# Shaping a Minibinder for a BolA-like Protein

The target is a BolA-like protein from Gammaproteobacteria.

Target sequence: MYSPEAVRELIVAALPDADVKIVSDDGVHFAGRIVSESFEGKPPVKRQMMVYAALGELMGNEIHALTMKTWTPDEFASVS

Starting binder sequence: QTLAELRAEIQRLIRRMRRLLRRLERVPGMEAPAEGFEYTAQVHESFLEAYPNATAEELKEVRAGVRIVIRMLQRTLQ

Folding the sequences together gives this model.
Amino acid sequence: MYSPEAVRELIVAALPDADVKIVSDDGVHFAGRIVSESFEGKPPVKRQMMVYAALGELMGNEIHALTMKTWTPDEFASVS
Amino acid sequence: QTLAELRAEIQRLIRRMRRLLRRLERVPGMEAPAEGFEYTAQVHESFLEAYPNATAEELKEVRAGVRIVIRMLQRTLQ
Repeated sequence: MYSPEAVRELIVAALPDADVKIVSDDGVHFAGRIVSESFEGKPPVKRQMMVYAALGELMGNEIHALTMKTWTPDEFASVS
Repeated sequence: QTLAELRAEIQRLIRRMRRLLRRLERVPGMEAPAEGFEYTAQVHESFLEAYPNATAEELKEVRAGVRIVIRMLQRTLQ
């Protein structure tokens, strides 16, 4: 079992500007909200791949699944 | 491998992803994971439609992404 805080910390280590919220009911399936300036100009698929790359081998081992919604700060401001 | 072949491969992988997601949608108690996977599937499907001129590098990245999602779905269904 892996904590949402640990997942958040790994993502922030790779994307230091990110505002990350991670939730999980079972410690192996995670859902994320990630807001980062590093997503500017990138399609959502690329943004997701950036996050998966940050988690590396944990994806598929300790983390069974992570799904996410991604925004730039401007995008998030527009929907908040 | 040509761009057309790579796009066809990605489309086949997306169909497999959708078949796995339909199975997950029938599992009681998996509603929240299934919702997250539905959004993720839409993201990958939308890329192929929105980026008809995607480079091979971009398409290979999408292919890797769909494979990751398929593995997550398979683990979730086990």

Every structure and binding effect here is a computed prediction, with nothing measured in a laboratory.

## Mutant 1

Problem: Does changing binder His44 to Phe improve complementarity with the target?

Solution: Yes, predicted binding improves. On helix 2, histidine rests against target Val45, while phenylalanine also reaches Met49. A nonpolar ring probably suits this greasy patch better. This becomes the working design.

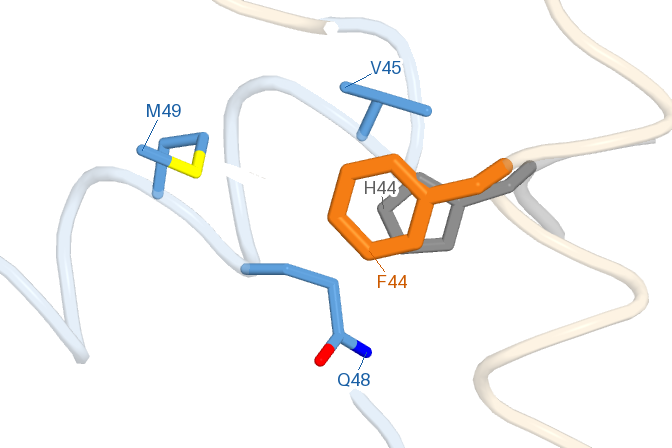
His44 to Phe beside target Val45, Gln48 and Met49, with the old side chain gray, the new orange and target residues blue. Each close-up shows one of several predicted models, with close polar atoms joined by dashes; the text follows the consensus of the predictions, so the two can differ.

## Mutant 2

Problem: Would Thr40 to Tyr and Glu61 to Phe make the binder better?

Solution: Probably not; it looks far worse. Tyr40 turns a glancing contact into packing against target Thr67 and a hydrogen bond to the target's Met68 backbone. Phe61 trades a salt bridge with target Lys46 for contact with Val45, Gln48, Met49 and Tyr52. Binder Phe37, Phe44 and Ile68 lose contacts, suggesting that the added rings disturb existing packing.

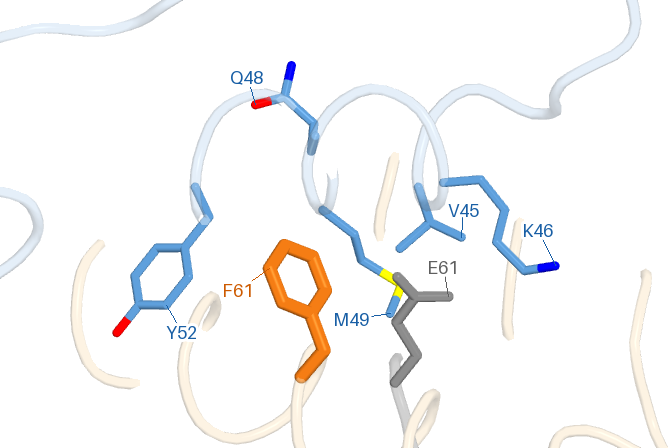
Glu61 to Phe with target Val45, Lys46, Gln48, Met49 and Tyr52.

## Mutant 3

Problem: Do Val43 to Asp and Arg71 to His strengthen the binder's grip?

Solution: No, modelled binding gets weaker. Asp43 keeps target Pro44 and hydrogen-bonds to Gln48, but loses valine's contact with Val45. Position 71, previously free, only grazes target Gly60. A charge beside nonpolar residues may be costly, though neither change is tested alone.

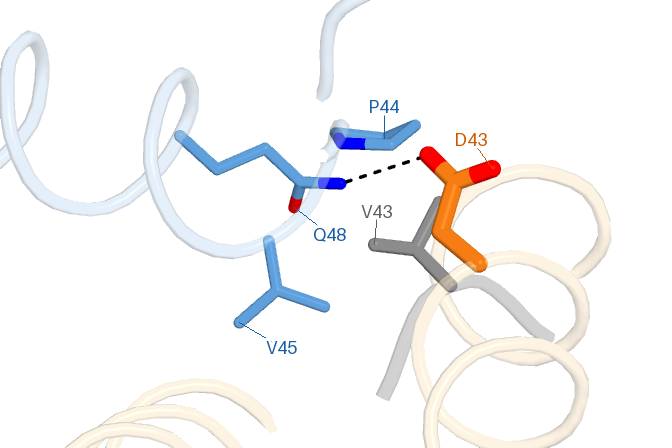
Val43 to Asp with target Pro44, Val45 and Gln48.

## Mutant 4

Problem: What's the verdict on binder Phe44 to Trp, Glu61 to Val and Arg71 to Ala?

Solution: Unfavorable: much weaker predicted binding. In the working design, Phe44 covers target Val45 and Met49, Glu61 pairs with target Lys46, and Arg71 has no lasting partner. The mutant cannot be placed reliably on the target, so contacts cannot show which change is responsible.

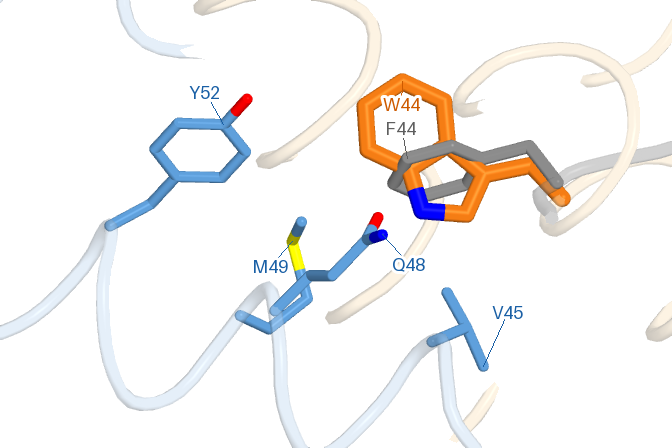
Phe44 to Trp with target Val45, Gln48, Met49 and Tyr52.

## Mutant 5

Problem: Could Glu61 to Gln and Ile68 to Met give the binder a tighter hold?

Solution: No, a looser hold is expected. Neutral Gln61 gives up the salt bridge to target Lys46 and only skims Met49. Position 68 keeps target Tyr52 and adds Met59. Binder Glu58 takes over the salt bridge, so charge pairing alone does not explain the decline.

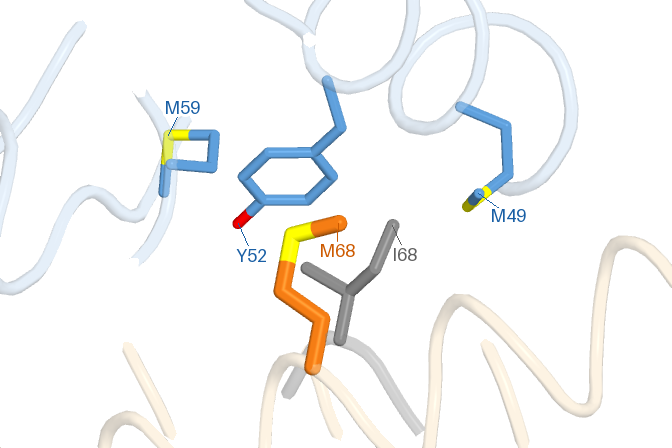
Ile68 to Met with target Met49, Tyr52 and Met59.

## Mutant 6

Problem: Does Phe44 to Val improve the binder's fit?

Solution: No, predicted binding worsens sharply. The ring spans target Val45 and Met49, whereas valine scarcely reaches Val45. Being nonpolar is apparently not enough here; the side chain also needs reach.

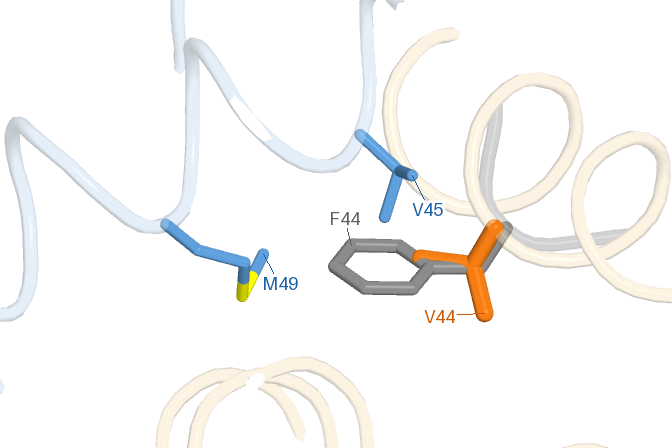
Phe44 to Val with target Val45 and Met49.

## Mutant 7

Problem: Would Tyr39 to Ser make a better binder?

Solution: Probably not; it looks worse. Tyrosine lies against target Lys69, which serine hardly meets. The broad ring likely gives lysine's long side chain a surface to rest on, something a hydroxyl alone cannot supply.

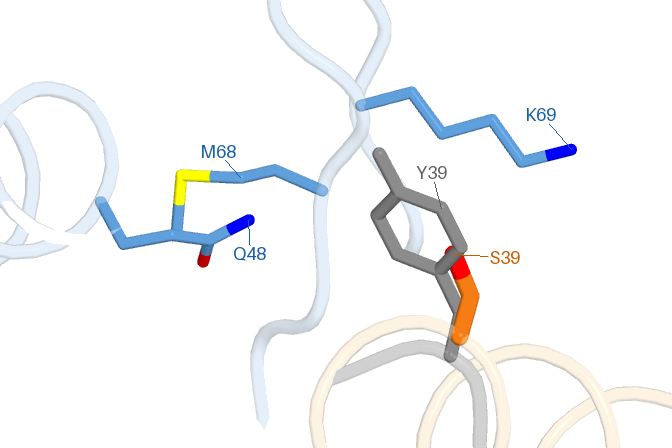
Tyr39 to Ser with target Gln48, Met68 and Lys69.

## Mutant 8

Problem: Does Glu61 to Phe alone strengthen how the binder holds on?

Solution: No, computed binding gets weaker. Phenylalanine still touches target Lys46 and Met49 but cannot form glutamate's salt bridge. In this setting, its packing seems not to make up for the lost polar interaction.

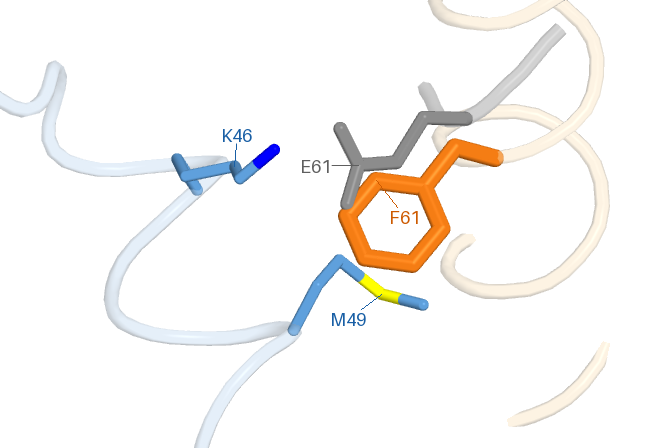
Glu61 to Phe with target Lys46 and Met49.

## Mutant 9

Problem: What's the verdict on binder Arg71 to Glu and Arg75 to Gln?

Solution: Indifferent: no real change is predicted. Position 75 exchanges packing and a hydrogen bond with target His64 for a hydrogen bond to the Gly60 backbone, perhaps an even trade. Position 71, unengaged before, merely brushes target Gly60.

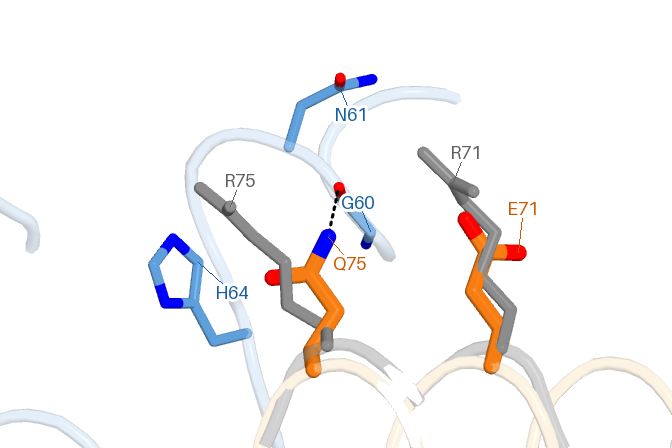
Arg75 to Gln and Arg71 to Glu with target Gly60, Asn61 and His64.

## Mutant 10

Problem: Could Arg71 to Glu by itself tighten the binder's hold?

Solution: No, the modelled hold stays similar. Neither side chain engages the target consistently, which probably explains why reversing the charge matters so little.

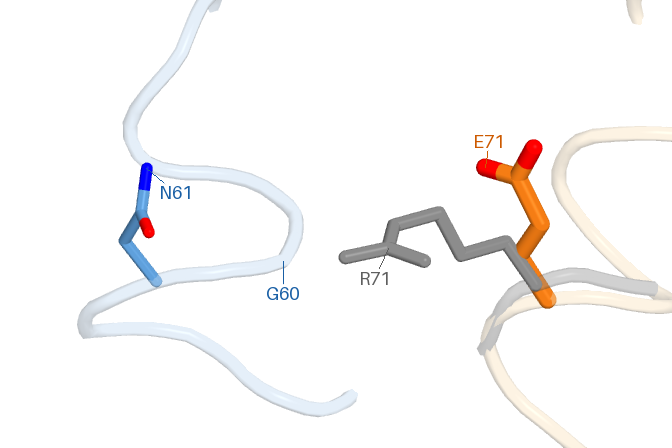
Arg71 to Glu with target Gly60 and Asn61.

## Mutant 11

Problem: Do binder changes Glu25 to Gln and Met72 to Gln improve complementarity?

Solution: No, predicted binding is about the same. Position 25 makes no stable target contact either way. Met72 nestles among target Tyr52, Met59, Ala65 and Leu66; glutamine keeps the Met59 and Ala65 packing and hydrogen-bonds to Tyr52 and the Leu66 backbone. Those bonds may just repay the cost of taking an amide out of water.

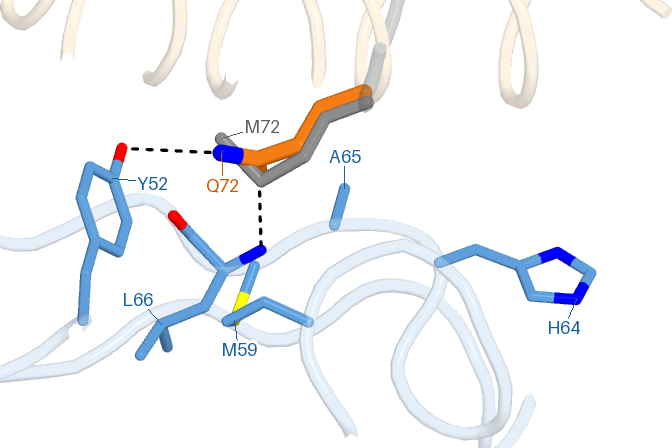
Met72 to Gln with target Tyr52, Met59, His64, Ala65 and Leu66.

## Mutant 12

Problem: Would Met72 to Gln with Thr76 to Ser make the binder better?

Solution: Probably, yes. Gln72 again replaces some of methionine's packing with hydrogen bonds to target Tyr52 and the Leu66 backbone. Ser76, like threonine, touches and hydrogen-bonds to target His29. The contrast with mutant 11 points to serine or the pairing, though their contacts do not show why. Both changes enter the working design.

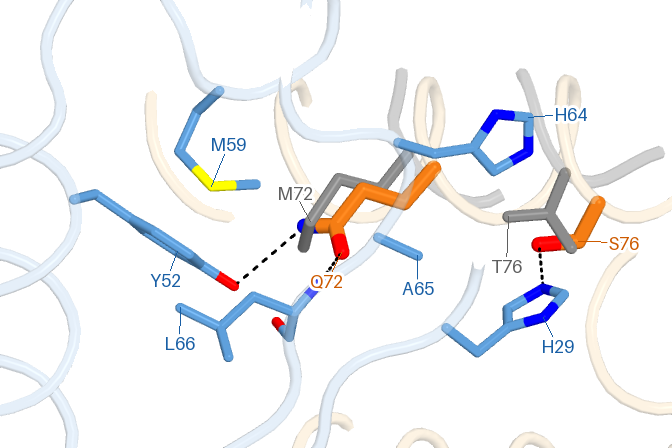
Met72 to Gln and Thr76 to Ser with target residues including His29, Tyr52 and Leu66.

## Mutant 13

Problem: Does Met30 to Arg strengthen the binder's grip?

Solution: No, computed binding stays roughly where it is. From this loop position, both side chains lean on target His29, so one long, flexible chain seems to stand in for the other.

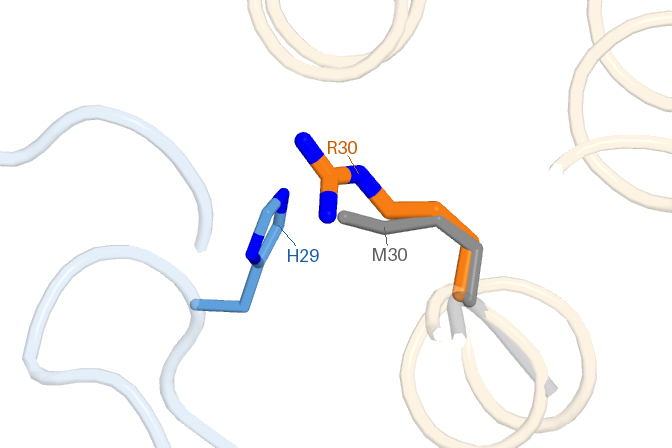
Met30 to Arg with target His29.

## Mutant 14

Problem: What's the verdict on binder Glu58 to Asp?

Solution: Indifferent: predicted binding hardly moves. Aspartate forms a salt bridge with target Lys46, where glutamate has no steady contact. Binder Glu61 already pairs with that lysine, so another acid may add little.

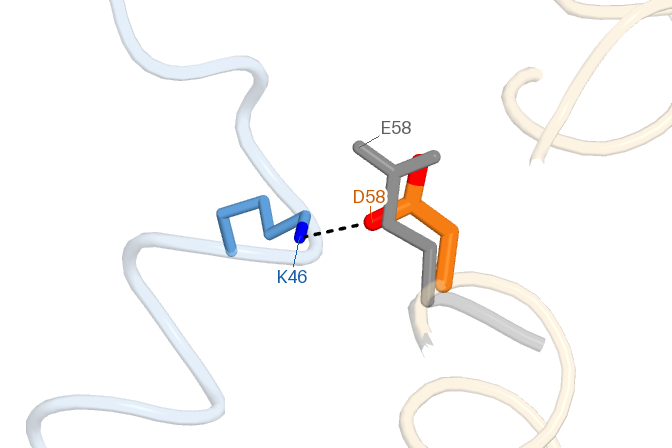
Glu58 to Asp with target Lys46.

## Mutant 15

Problem: Could Gly36 to Gln, Gly65 to Tyr and Arg75 to Gly give the binder a tighter hold?

Solution: No, a far looser hold is expected. The original glycines only skim the target. Gln36 now meets target Ala31 and Thr67, and Tyr65 presses on target Val45, Gln48, Met49 and Tyr52. Gly75, however, loses arginine's hydrogen bonds to the target's Gly60 to His64 loop, and binder Gln72 loses its bond to target Leu66. Crowding, lost bonds or a floppier helix could each contribute.

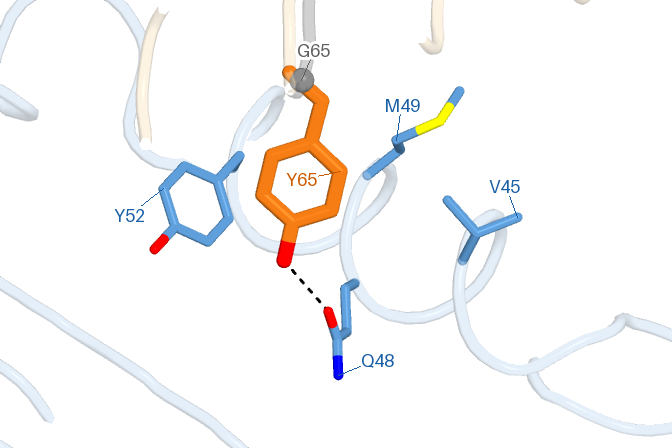
Gly65 to Tyr with target Val45, Gln48, Met49 and Tyr52.

## Mutant 16

Problem: Do Met30 to Arg, Pro33 to Leu and Leu48 to Met improve the binder's fit?

Solution: Yes, predicted binding improves. Leu33 contacts target His29 as proline does, Arg30 eases away from that histidine, and binder position 48 stays off the target. Elsewhere, binder Phe37 and Phe47 regain target Ala65 and Pro43, respectively. Replacing proline may let helix 2 settle, but only Arg30 has been tested alone, without effect. All three join the working design.

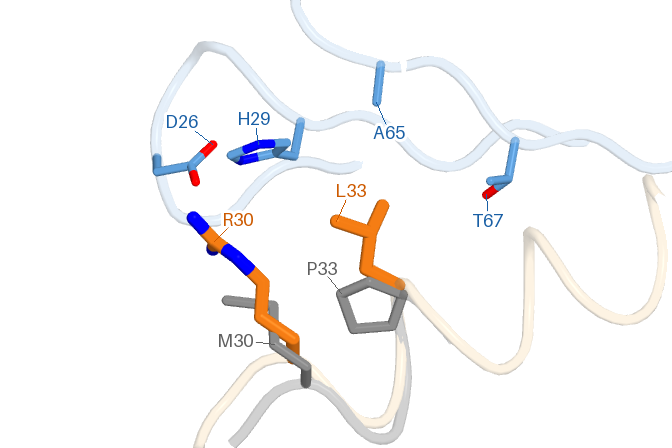
Pro33 to Leu and Met30 to Arg with target Asp26, His29, Ala65 and Thr67.

## Mutant 17

Problem: Would Phe37 to Leu, Glu61 to Asp and Gln72 to His make the binder better?

Solution: Probably not; it looks much worse. Leu37 keeps target Thr67 but loses Ala65. Asp61 keeps the salt bridge to target Lys46 but loses Met49. His72 packs into glutamine's site without its hydrogen bonds. Any of these losses may matter.

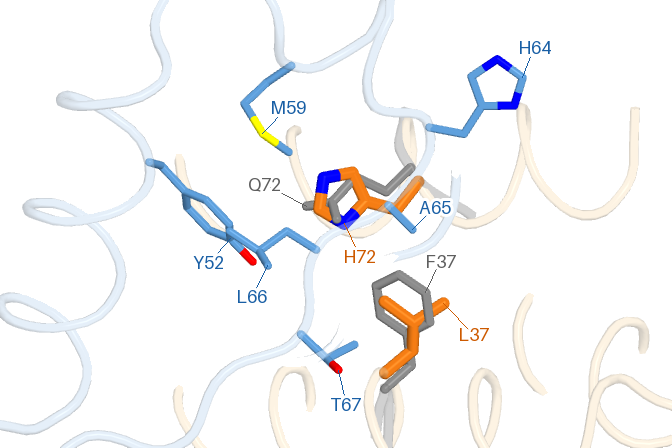
Gln72 to His and Phe37 to Leu with target residues including Tyr52, Ala65, Leu66 and Thr67.

## Mutant 18

Problem: Do Phe47 to Asp and Glu61 to Tyr strengthen how the binder holds on?

Solution: No, modelled binding stays about level. Asp47 retains target Val45 but loses Pro43, while Tyr61 lies against target Lys46 and Met49 without a salt bridge. The contacts do not explain why this pair is tolerated when Phe61 is not. Neither change is kept.

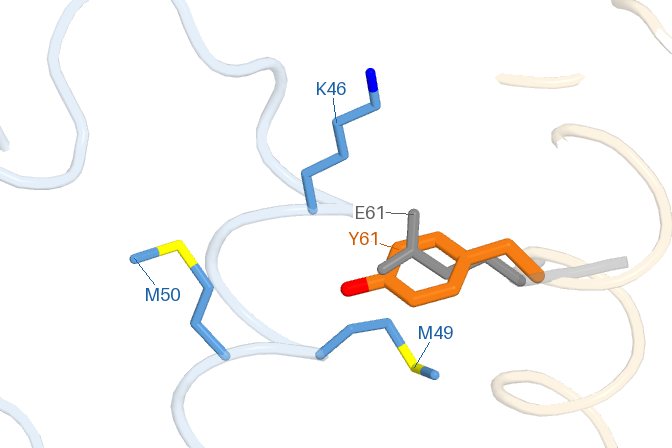
Glu61 to Tyr with target Lys46, Met49 and Met50.

## What the target wants

The best design is mutant 16, predicted to bind far better than the start, with a confidently modelled interface. It carries Met30 to Arg, Pro33 to Leu, His44 to Phe, Leu48 to Met, Met72 to Gln and Thr76 to Ser.

Final sequence: QTLAELRAEIQRLIRRMRRLLRRLERVPGREALAEGFEYTAQVFESFMEAYPNATAEELKEVRAGVRIVIRQLQRSLQ

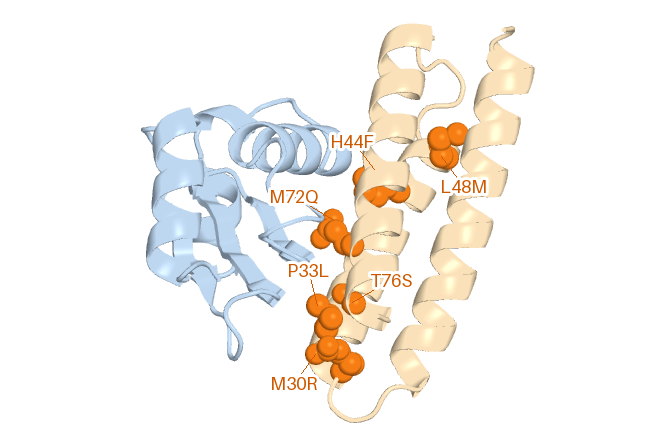
The final complex, with the target pale blue, the binder pale orange and side chains that differ from the start as orange spheres.

On binder helix 2, the predictions favor nonpolar and aromatic side chains. The clearest cases are Phe44 against target Val45 and Tyr39 against target Lys69. Combined changes also suggest keeping Val43 against target Pro44 and Val45, Phe37 against target Ala65 and Thr67, and Leu33 against target His29.

On helix 3, they favor well-placed polar groups: Glu61 pairing with target Lys46, and Gln72 bonding to target Tyr52 and the Leu66 backbone, accompanied by binder Ser76. Position 75 appears to suit a hydrogen-bonding arginine or glutamine, while 30, 58 and 71 tolerate the single changes tried.

The predictions argue against small residues at binder positions 39 and 44 and phenylalanine at 61. With less certainty, they also discourage charge at 43, bulky rings at 40 or 65, and glycine at 75.